# A minibinder against a Micrococcaceae DNA primase/nucleoside triphosphatase C-terminal domain-containing protein

The binder covers a largely nonpolar helix near the end of the target chain, along with the strand leading into it and a few neighbouring side chains. The target is a DNA primase/nucleoside triphosphatase C-terminal domain-containing protein from Micrococcaceae, possibly just one domain of it.

Target sequence: MPTSHITQFLLEATIPDQTQEPLGSDCLYGLYTSWCILHRISPLEARHFRDALQHHGVEPGKNRRRIAGPAAADYIISSYPPFSSNTL

The starting binder has 68 residues and three helices: QKMSDAEAKRKLAEIKRARAEMYAELAGLEIGSPEYIETYRRRSDELAELIGPTANWLLRWIRRKRAQ

The two are predicted to dock like this:
């Protein structure tokens, strides 16, 4: 069955936080792919990732979490385009 | 509290610096060594604290900029 890399992803890249709005599916997958790049892992396809998350009890839109760690930093940085309104 | 473009950019710069410092320290260590693992965990915790509760509004700010 699926490897424990999903467990490691959740432990390293997210923190449960009841004060935060739940993370959406696009955010979780983007964070996951950033984490996979960091660890040189080929990411699961989005639908398989979603199924793996559900197996771990994490449903997008229900579990309150915030993003964390170097994967979160990479995800935030890669999400910000270098062509903001005043740059290329 | 509302965050200005300047505050968001400053936070992003802080995150970039912290990430760069983490990877620079790790580059001097053997992958998988006890020192590497310890540094990775310590720096990851520092990044998590720096990003903290600001992550969601920062991501919303970024999405707003991408839509413009």
């Amino acid at each position: 069955m699926p490897t424990s890399h999903i467990t490691q992803f959740l432990l390293e890249a997210t923190i449960p936080d009841q004060t935060q709005e739940p993370l959406g599916s696009d955010c979780l997958y983007g964070l996951y792919t950033s984490w996979c790049i960091l660890h040189r892992i080929s990411p699961l396809e989005a639908r398989h990732f979603r199924d793996a998350l559900q197996h771990h009890g994490v449903e997008p839109g229900k579990n309150r979490r915030r993003i964390a760690g170097p994967a979160a930093a990479d995800y935030i940085i890669s999400s910000y385009p270098p062509f903001s309104s005043n740059t290329l | 509290q509302k965050m200005s473009d300047a505050e968001a950019k400053r936070k992003l710069a802080e995150i970039k610096r912290a990430r760069a410092e983490m990877y620079a320290e790790l580059a001097g260590l053997e992958i998988g060594s006890p020192e590497y693992i310890e540094t990775y965990r310590r720096r990851s915790d520092e990044l998590a604290e720096l990003i903290g509760p600001t992550a969601n509004w920062l991501l919303r700010w970024i999405r707003r900029k991408r839509a413009q």

All structures and outcomes here are computed rather than measured, so real binding may differ. Each variant carries mutations in the parent sequence, meaning the best binder so far.

## The loop before helix 3 and the flanking helices

Gly52Glu is predicted to be very harmful. The loop glycine only grazes target Arg66, and with glutamate the binder cannot be placed reliably. Although the charges are complementary, the turn may need glycine's small size or backbone freedom.

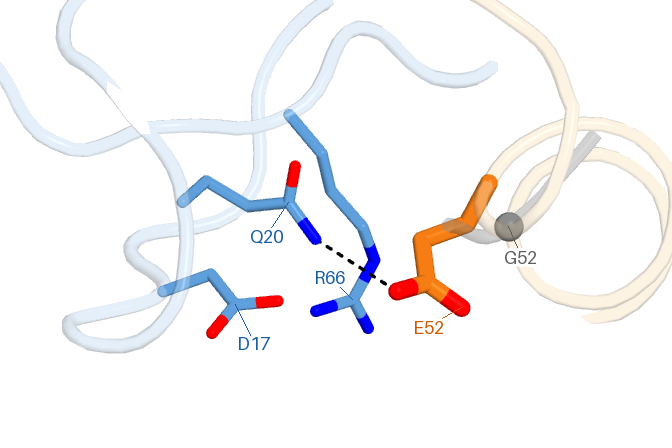
Gly52Glu, with the old residue gray, the new one orange and target Asp17, Gln20 and Arg66 blue. The close-ups each come from a single predicted structure, whose polar contacts are dashed; the text goes by what most predictions agree on, which may be fewer bonds.

With Asn56Ile+Ile62Glu, the modelled interface deteriorates sharply. In helix 3 of the parent, Asn56 hydrogen-bonds to target Gln20 and Ile62 rests against target Ser79 and Tyr80. The variant has no dependable binding mode, which could reflect the lost polar group, a charge at a packing site, or both.

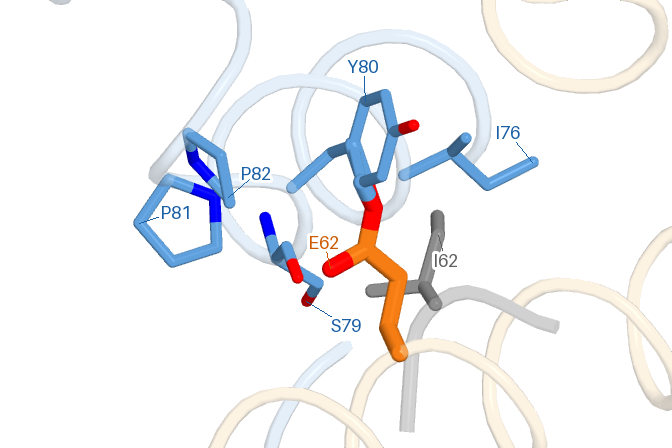
Ile62Glu beside target Ile76, Ser79, Tyr80, Pro81 and Pro82.

Pro53Asp is predicted to be harmful. The loop proline brushes target Gln20 and Arg66, while aspartate brushes only Gln20. So small a contact change does not explain the result.

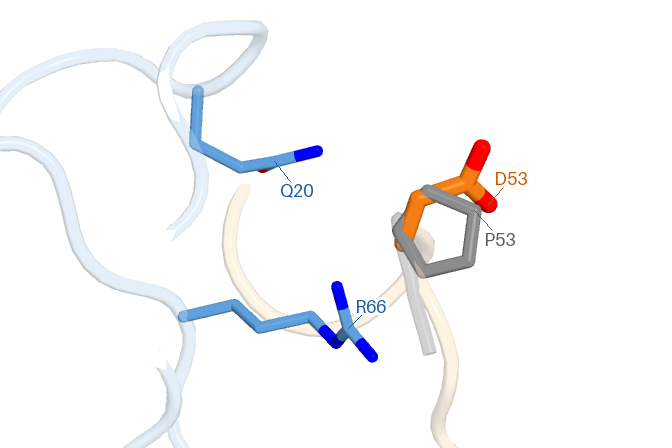
Pro53Asp near target Gln20 and Arg66.

Arg19Glu+Leu58Phe+Ile62Ala makes the modelled interface deteriorate. In helix 1, Glu19 replaces a salt bridge to target Asp74 with a like-charge pairing. Phe58 keeps leucine's contact with target Ile76 and adds Tyr80, but Ala62 loses target Ser79 and Tyr80. Repulsion and lost packing may outweigh the gains, which include a salt bridge from binder Glu49 to target Arg66.

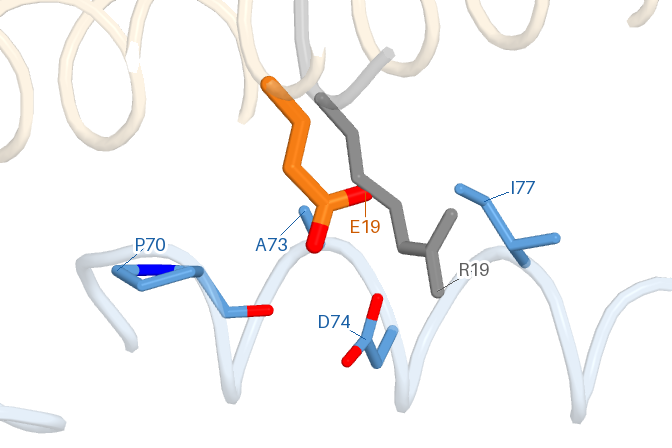
Arg19Glu with target Pro70, Ala73, Asp74 and Ile77.

## Around target His39, Pro70 and Ala73

For Tyr40Gln, the prediction is harmful. The helix 2 tyrosine hydrogen-bonds to target His39 and lies against Pro70, whereas glutamine holds no lasting contact. Binder Met22 and Tyr23 also lose target Pro70 and Leu38, respectively, suggesting that the ring supports the surrounding patch.

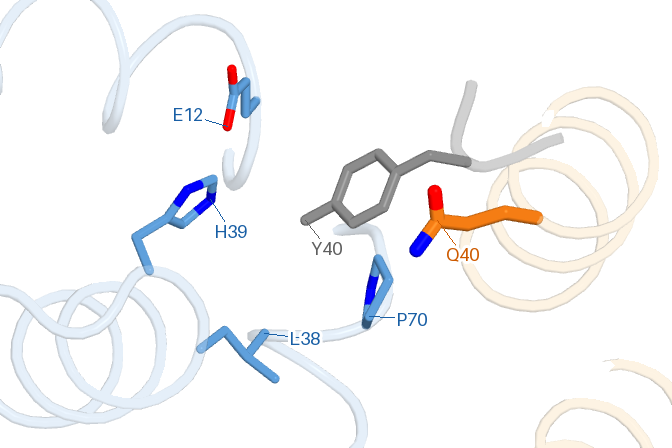
Tyr40Gln with target Glu12, Leu38, His39 and Pro70.

The modelled interface deteriorates severely with Ile15Phe. The helix 1 isoleucine sits against target Ala73, and the variant finds no convincing placement. An aromatic ring is probably too bulky where the helices approach closely.

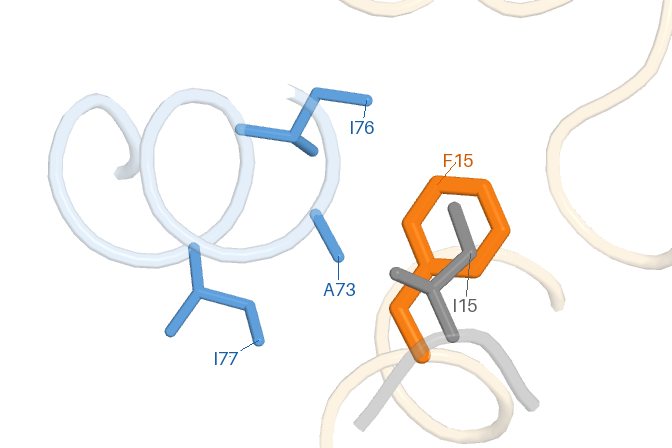
Ile15Phe facing target Ala73, Ile76 and Ile77.

Tyr40Met+Pro53Asp is predicted to be strongly harmful. It removes both the tyrosine that engages target His39 and Pro70 and the proline near target Gln20. The resulting complex is too uncertain to show which change matters more.

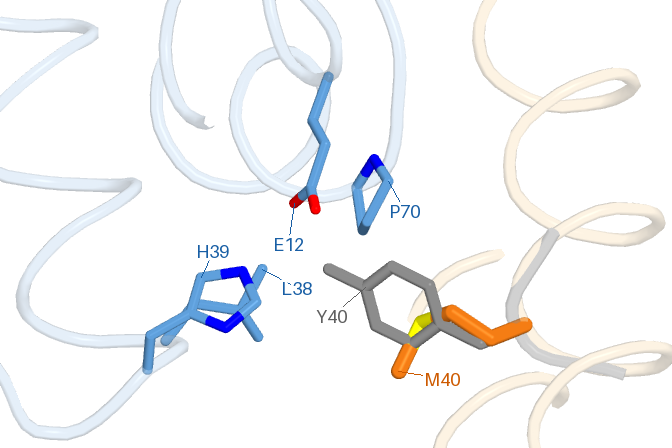
Tyr40Met laid onto the parent's pose, with target Glu12, Leu38, His39 and Pro70.

Tyr40Met alone is also predicted to be very harmful, so the loop mutation is not needed for a large loss. Methionine keeps neither of tyrosine's contacts, and binder Ala48 leaves target Ala68, although binder Arg63 gains a salt bridge to target Asp26. Neither polar glutamine nor nonpolar methionine stands in for tyrosine, so the site likely favors a rigid ring bearing a hydroxyl.

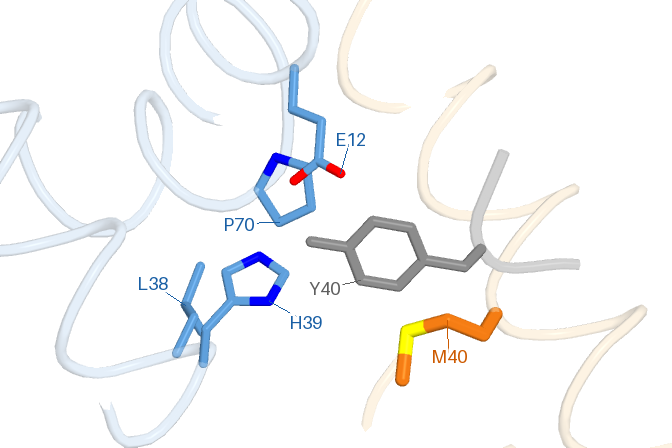
Tyr40Met beside target Glu12, Leu38, His39 and Pro70.

## Along the target from Arg66 to Tyr80

Under Lys9Leu+Ile31Pro+Gly52Ser, the modelled interface deteriorates. Leu9 in helix 1 settles against target Tyr80, which lysine only skims, and Ser52 gains a hydrogen bond to target Arg66. Loop position 31 has no stable target contact either way. However, binder Leu47 and Ile51 lose target Ala73 and Ile76, respectively, so gains at the edge may come at the expense of central packing.

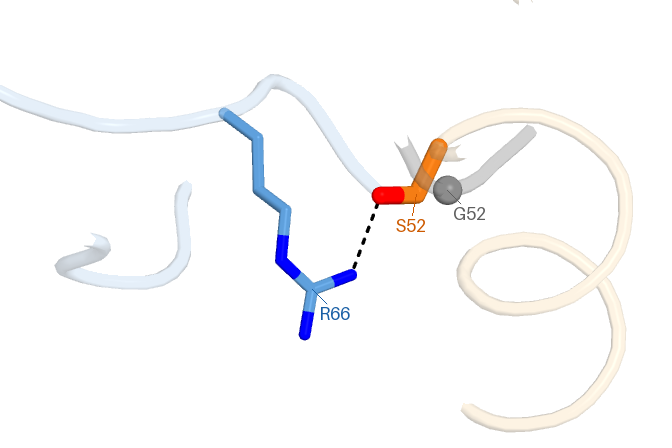
Gly52Ser next to target Arg66.

Ile62Val is predicted to be helpful and enters the parent sequence. Valine retains target Ser79 and Tyr80 and adds Ile76. Elsewhere, the backbone of binder Pro53 gains a hydrogen bond to target Gln20, while binder Ile51 loses target Ile76. A slightly shorter branched side chain may let helix 3 seat better while still supplying packing that alanine cannot.

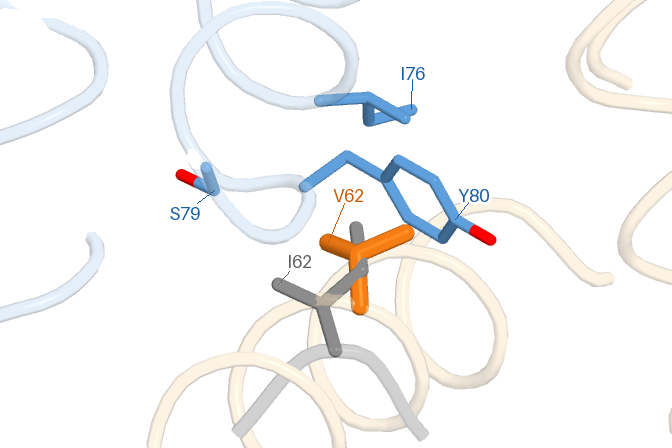
Ile62Val with target Ile76, Ser79 and Tyr80.

The modelled interface improves with Ile51Leu+Ala55Gly, and both mutations are carried forward. At the end of helix 2, position 51 shifts from target Ala72 and Ala73 to Ala68. In helix 3, Gly55 gives up most of alanine's contact with target Ile67, while neighbouring Asn56 regains a hydrogen bond to target Gln20. Removing a methyl group may ease the approach to the target strand, but neither mutation is tested alone.

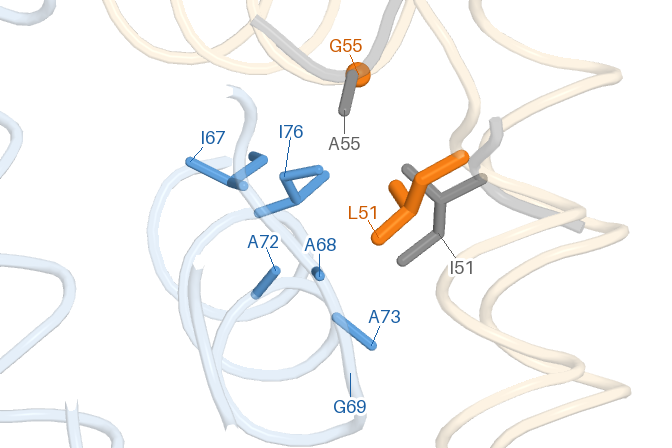
Ile51Leu+Ala55Gly with target Ile67, Ala68, Gly69, Ala72, Ala73 and Ile76.

Lys9Asn+Asn56Glu+Arg66His is predicted to be highly harmful, leaving no trustworthy arrangement of the chains. In the parent, binder Lys9 skims target Tyr80 and binder Arg66 leans on target Ser79. Asn56 does more, hydrogen-bonding to target Gln20 and to the backbone of target Arg65 and Ile67. Glutamate lacks asparagine's hydrogen-bond donor, making it a plausible but unproven cause.

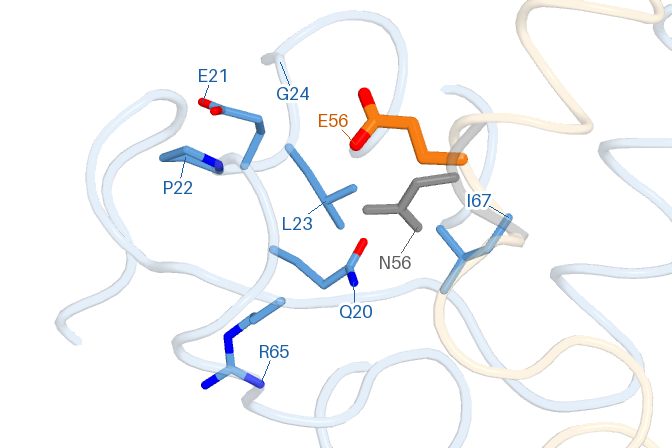
Asn56Glu among target Gln20, Leu23, Arg65 and Ile67.

With Ile15Leu+Ala48Ser+Lys65Val, the modelled interface improves, and all three join the parent sequence. Leu15 keeps target Ala73 and also reaches Ile76, perhaps fitting where rigid phenylalanine cannot. Ser48 in helix 2 trades packing against target Ala68 for a hydrogen bond to the Gly69 backbone. Val65 in helix 3 meets target Pro81 as lysine does, and binder Arg63 gains a hydrogen bond to target Tyr75. The mutations' individual contributions are unknown.

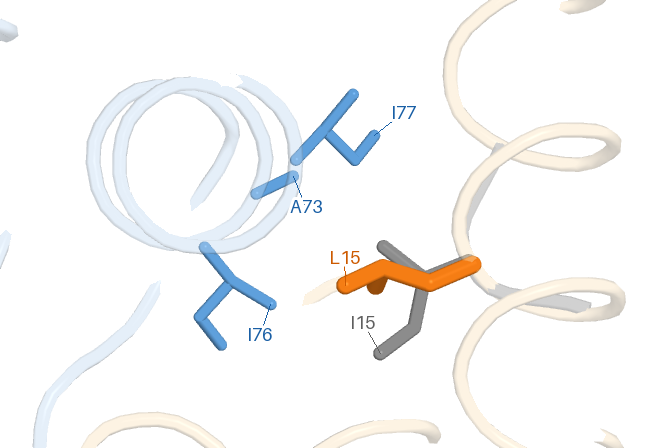
Ile15Leu facing target Ala73, Ile76 and Ile77.

## Helix 1 and the loop near target Gln20

Leu12Ile+Arg19Ala+Pro53Asp is predicted to be harmless, but brings no clear gain and is not kept. Ile12 retains target Tyr80 but loses Ile77, and Asp53 preserves the backbone hydrogen bond to target Gln20. Ala19 gives up arginine's packing and its salt bridge to target Asp74, which therefore appear dispensable in this background.

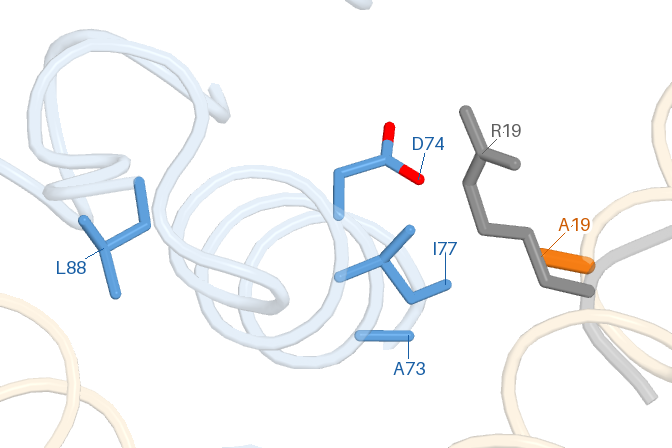
Arg19Ala with target Ala73, Asp74, Ile77 and Leu88.

Pro53Asp by itself now leaves the modelled interface about the same, and the parent sequence stays. Either residue bonds to target Gln20 through its backbone, which may explain the tolerance. The same mutation is predicted to harm the starting binder, so its effect depends on the surrounding sequence.

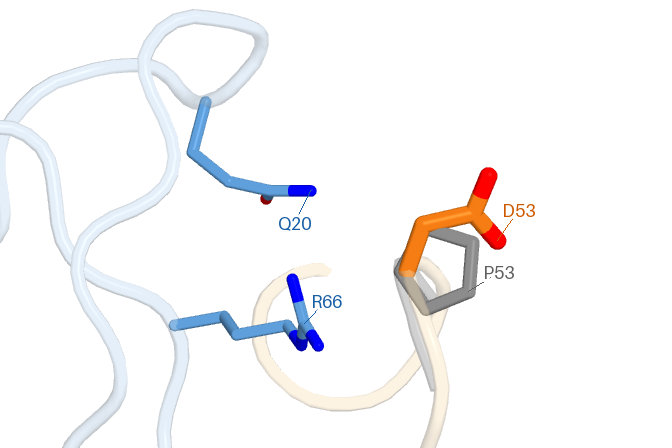
Pro53Asp beside target Gln20 and Arg66.

On its own, Leu12Ile is predicted to be neutral and is not adopted. This helix 1 position again keeps target Tyr80 and loses Ile77. Binder Leu15 and Arg19 also lose target Ala73, and binder Tyr40 loses target Pro70. The contacts do not explain why these losses cost so little.

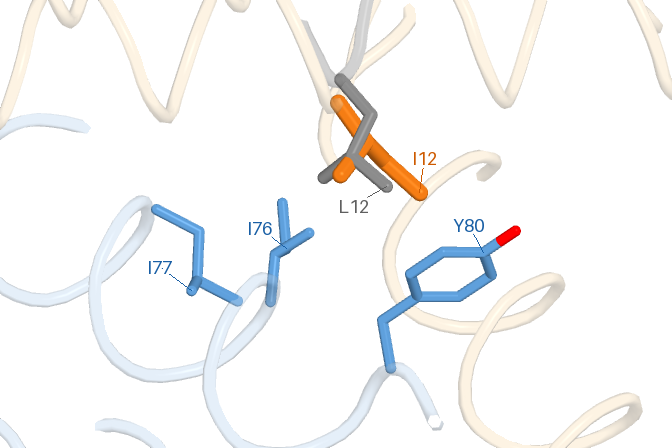
Leu12Ile with target Ile76, Ile77 and Tyr80.

## The whole interface

The best design is Ile15Leu+Ala48Ser+Ile51Leu+Ala55Gly+Ile62Val+Lys65Val. Its interface is modelled with confidence and is predicted to be far better than the starting one.

Final sequence: QKMSDAEAKRKLAELKRARAEMYAELAGLEIGSPEYIETYRRRSDELSELLGPTGNWLLRWVRRVRAQ

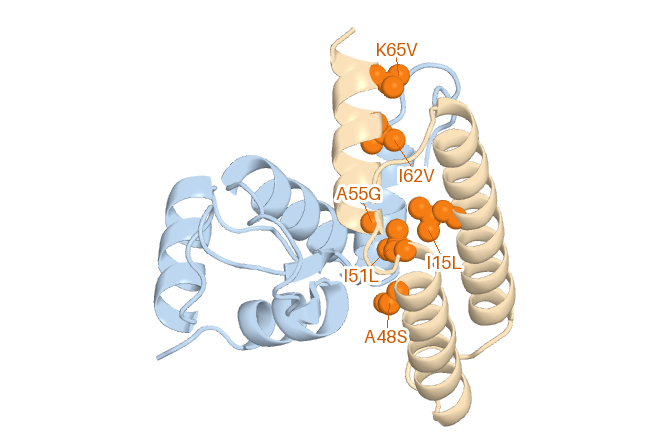
The final complex, with the target pale blue, the binder pale orange and side chains that differ from the start as orange spheres.

The predictions favor closely fitted nonpolar side chains against target Ala73, Ile76, Ile77 and Tyr80: leucine at binder position 15, valine at 62, and leucine or isoleucine at 12, supported by Leu58, Leu59 and Trp61. Around this core, they favor binder Tyr40 against target His39 and Pro70, and the amide of binder Asn56 against target Gln20 and the strand backbone. Binder Leu15, Ser48, Leu51, Gly55 and Val65 are supported only in combinations.

The predictions disfavor phenylalanine at binder position 15, glutamine or methionine at 40, and glutamate in place of Gly52. On the weaker evidence of combined mutations, they also argue against replacing Asn56, putting alanine or glutamate at 62, or setting an acid at 19 opposite target Asp74.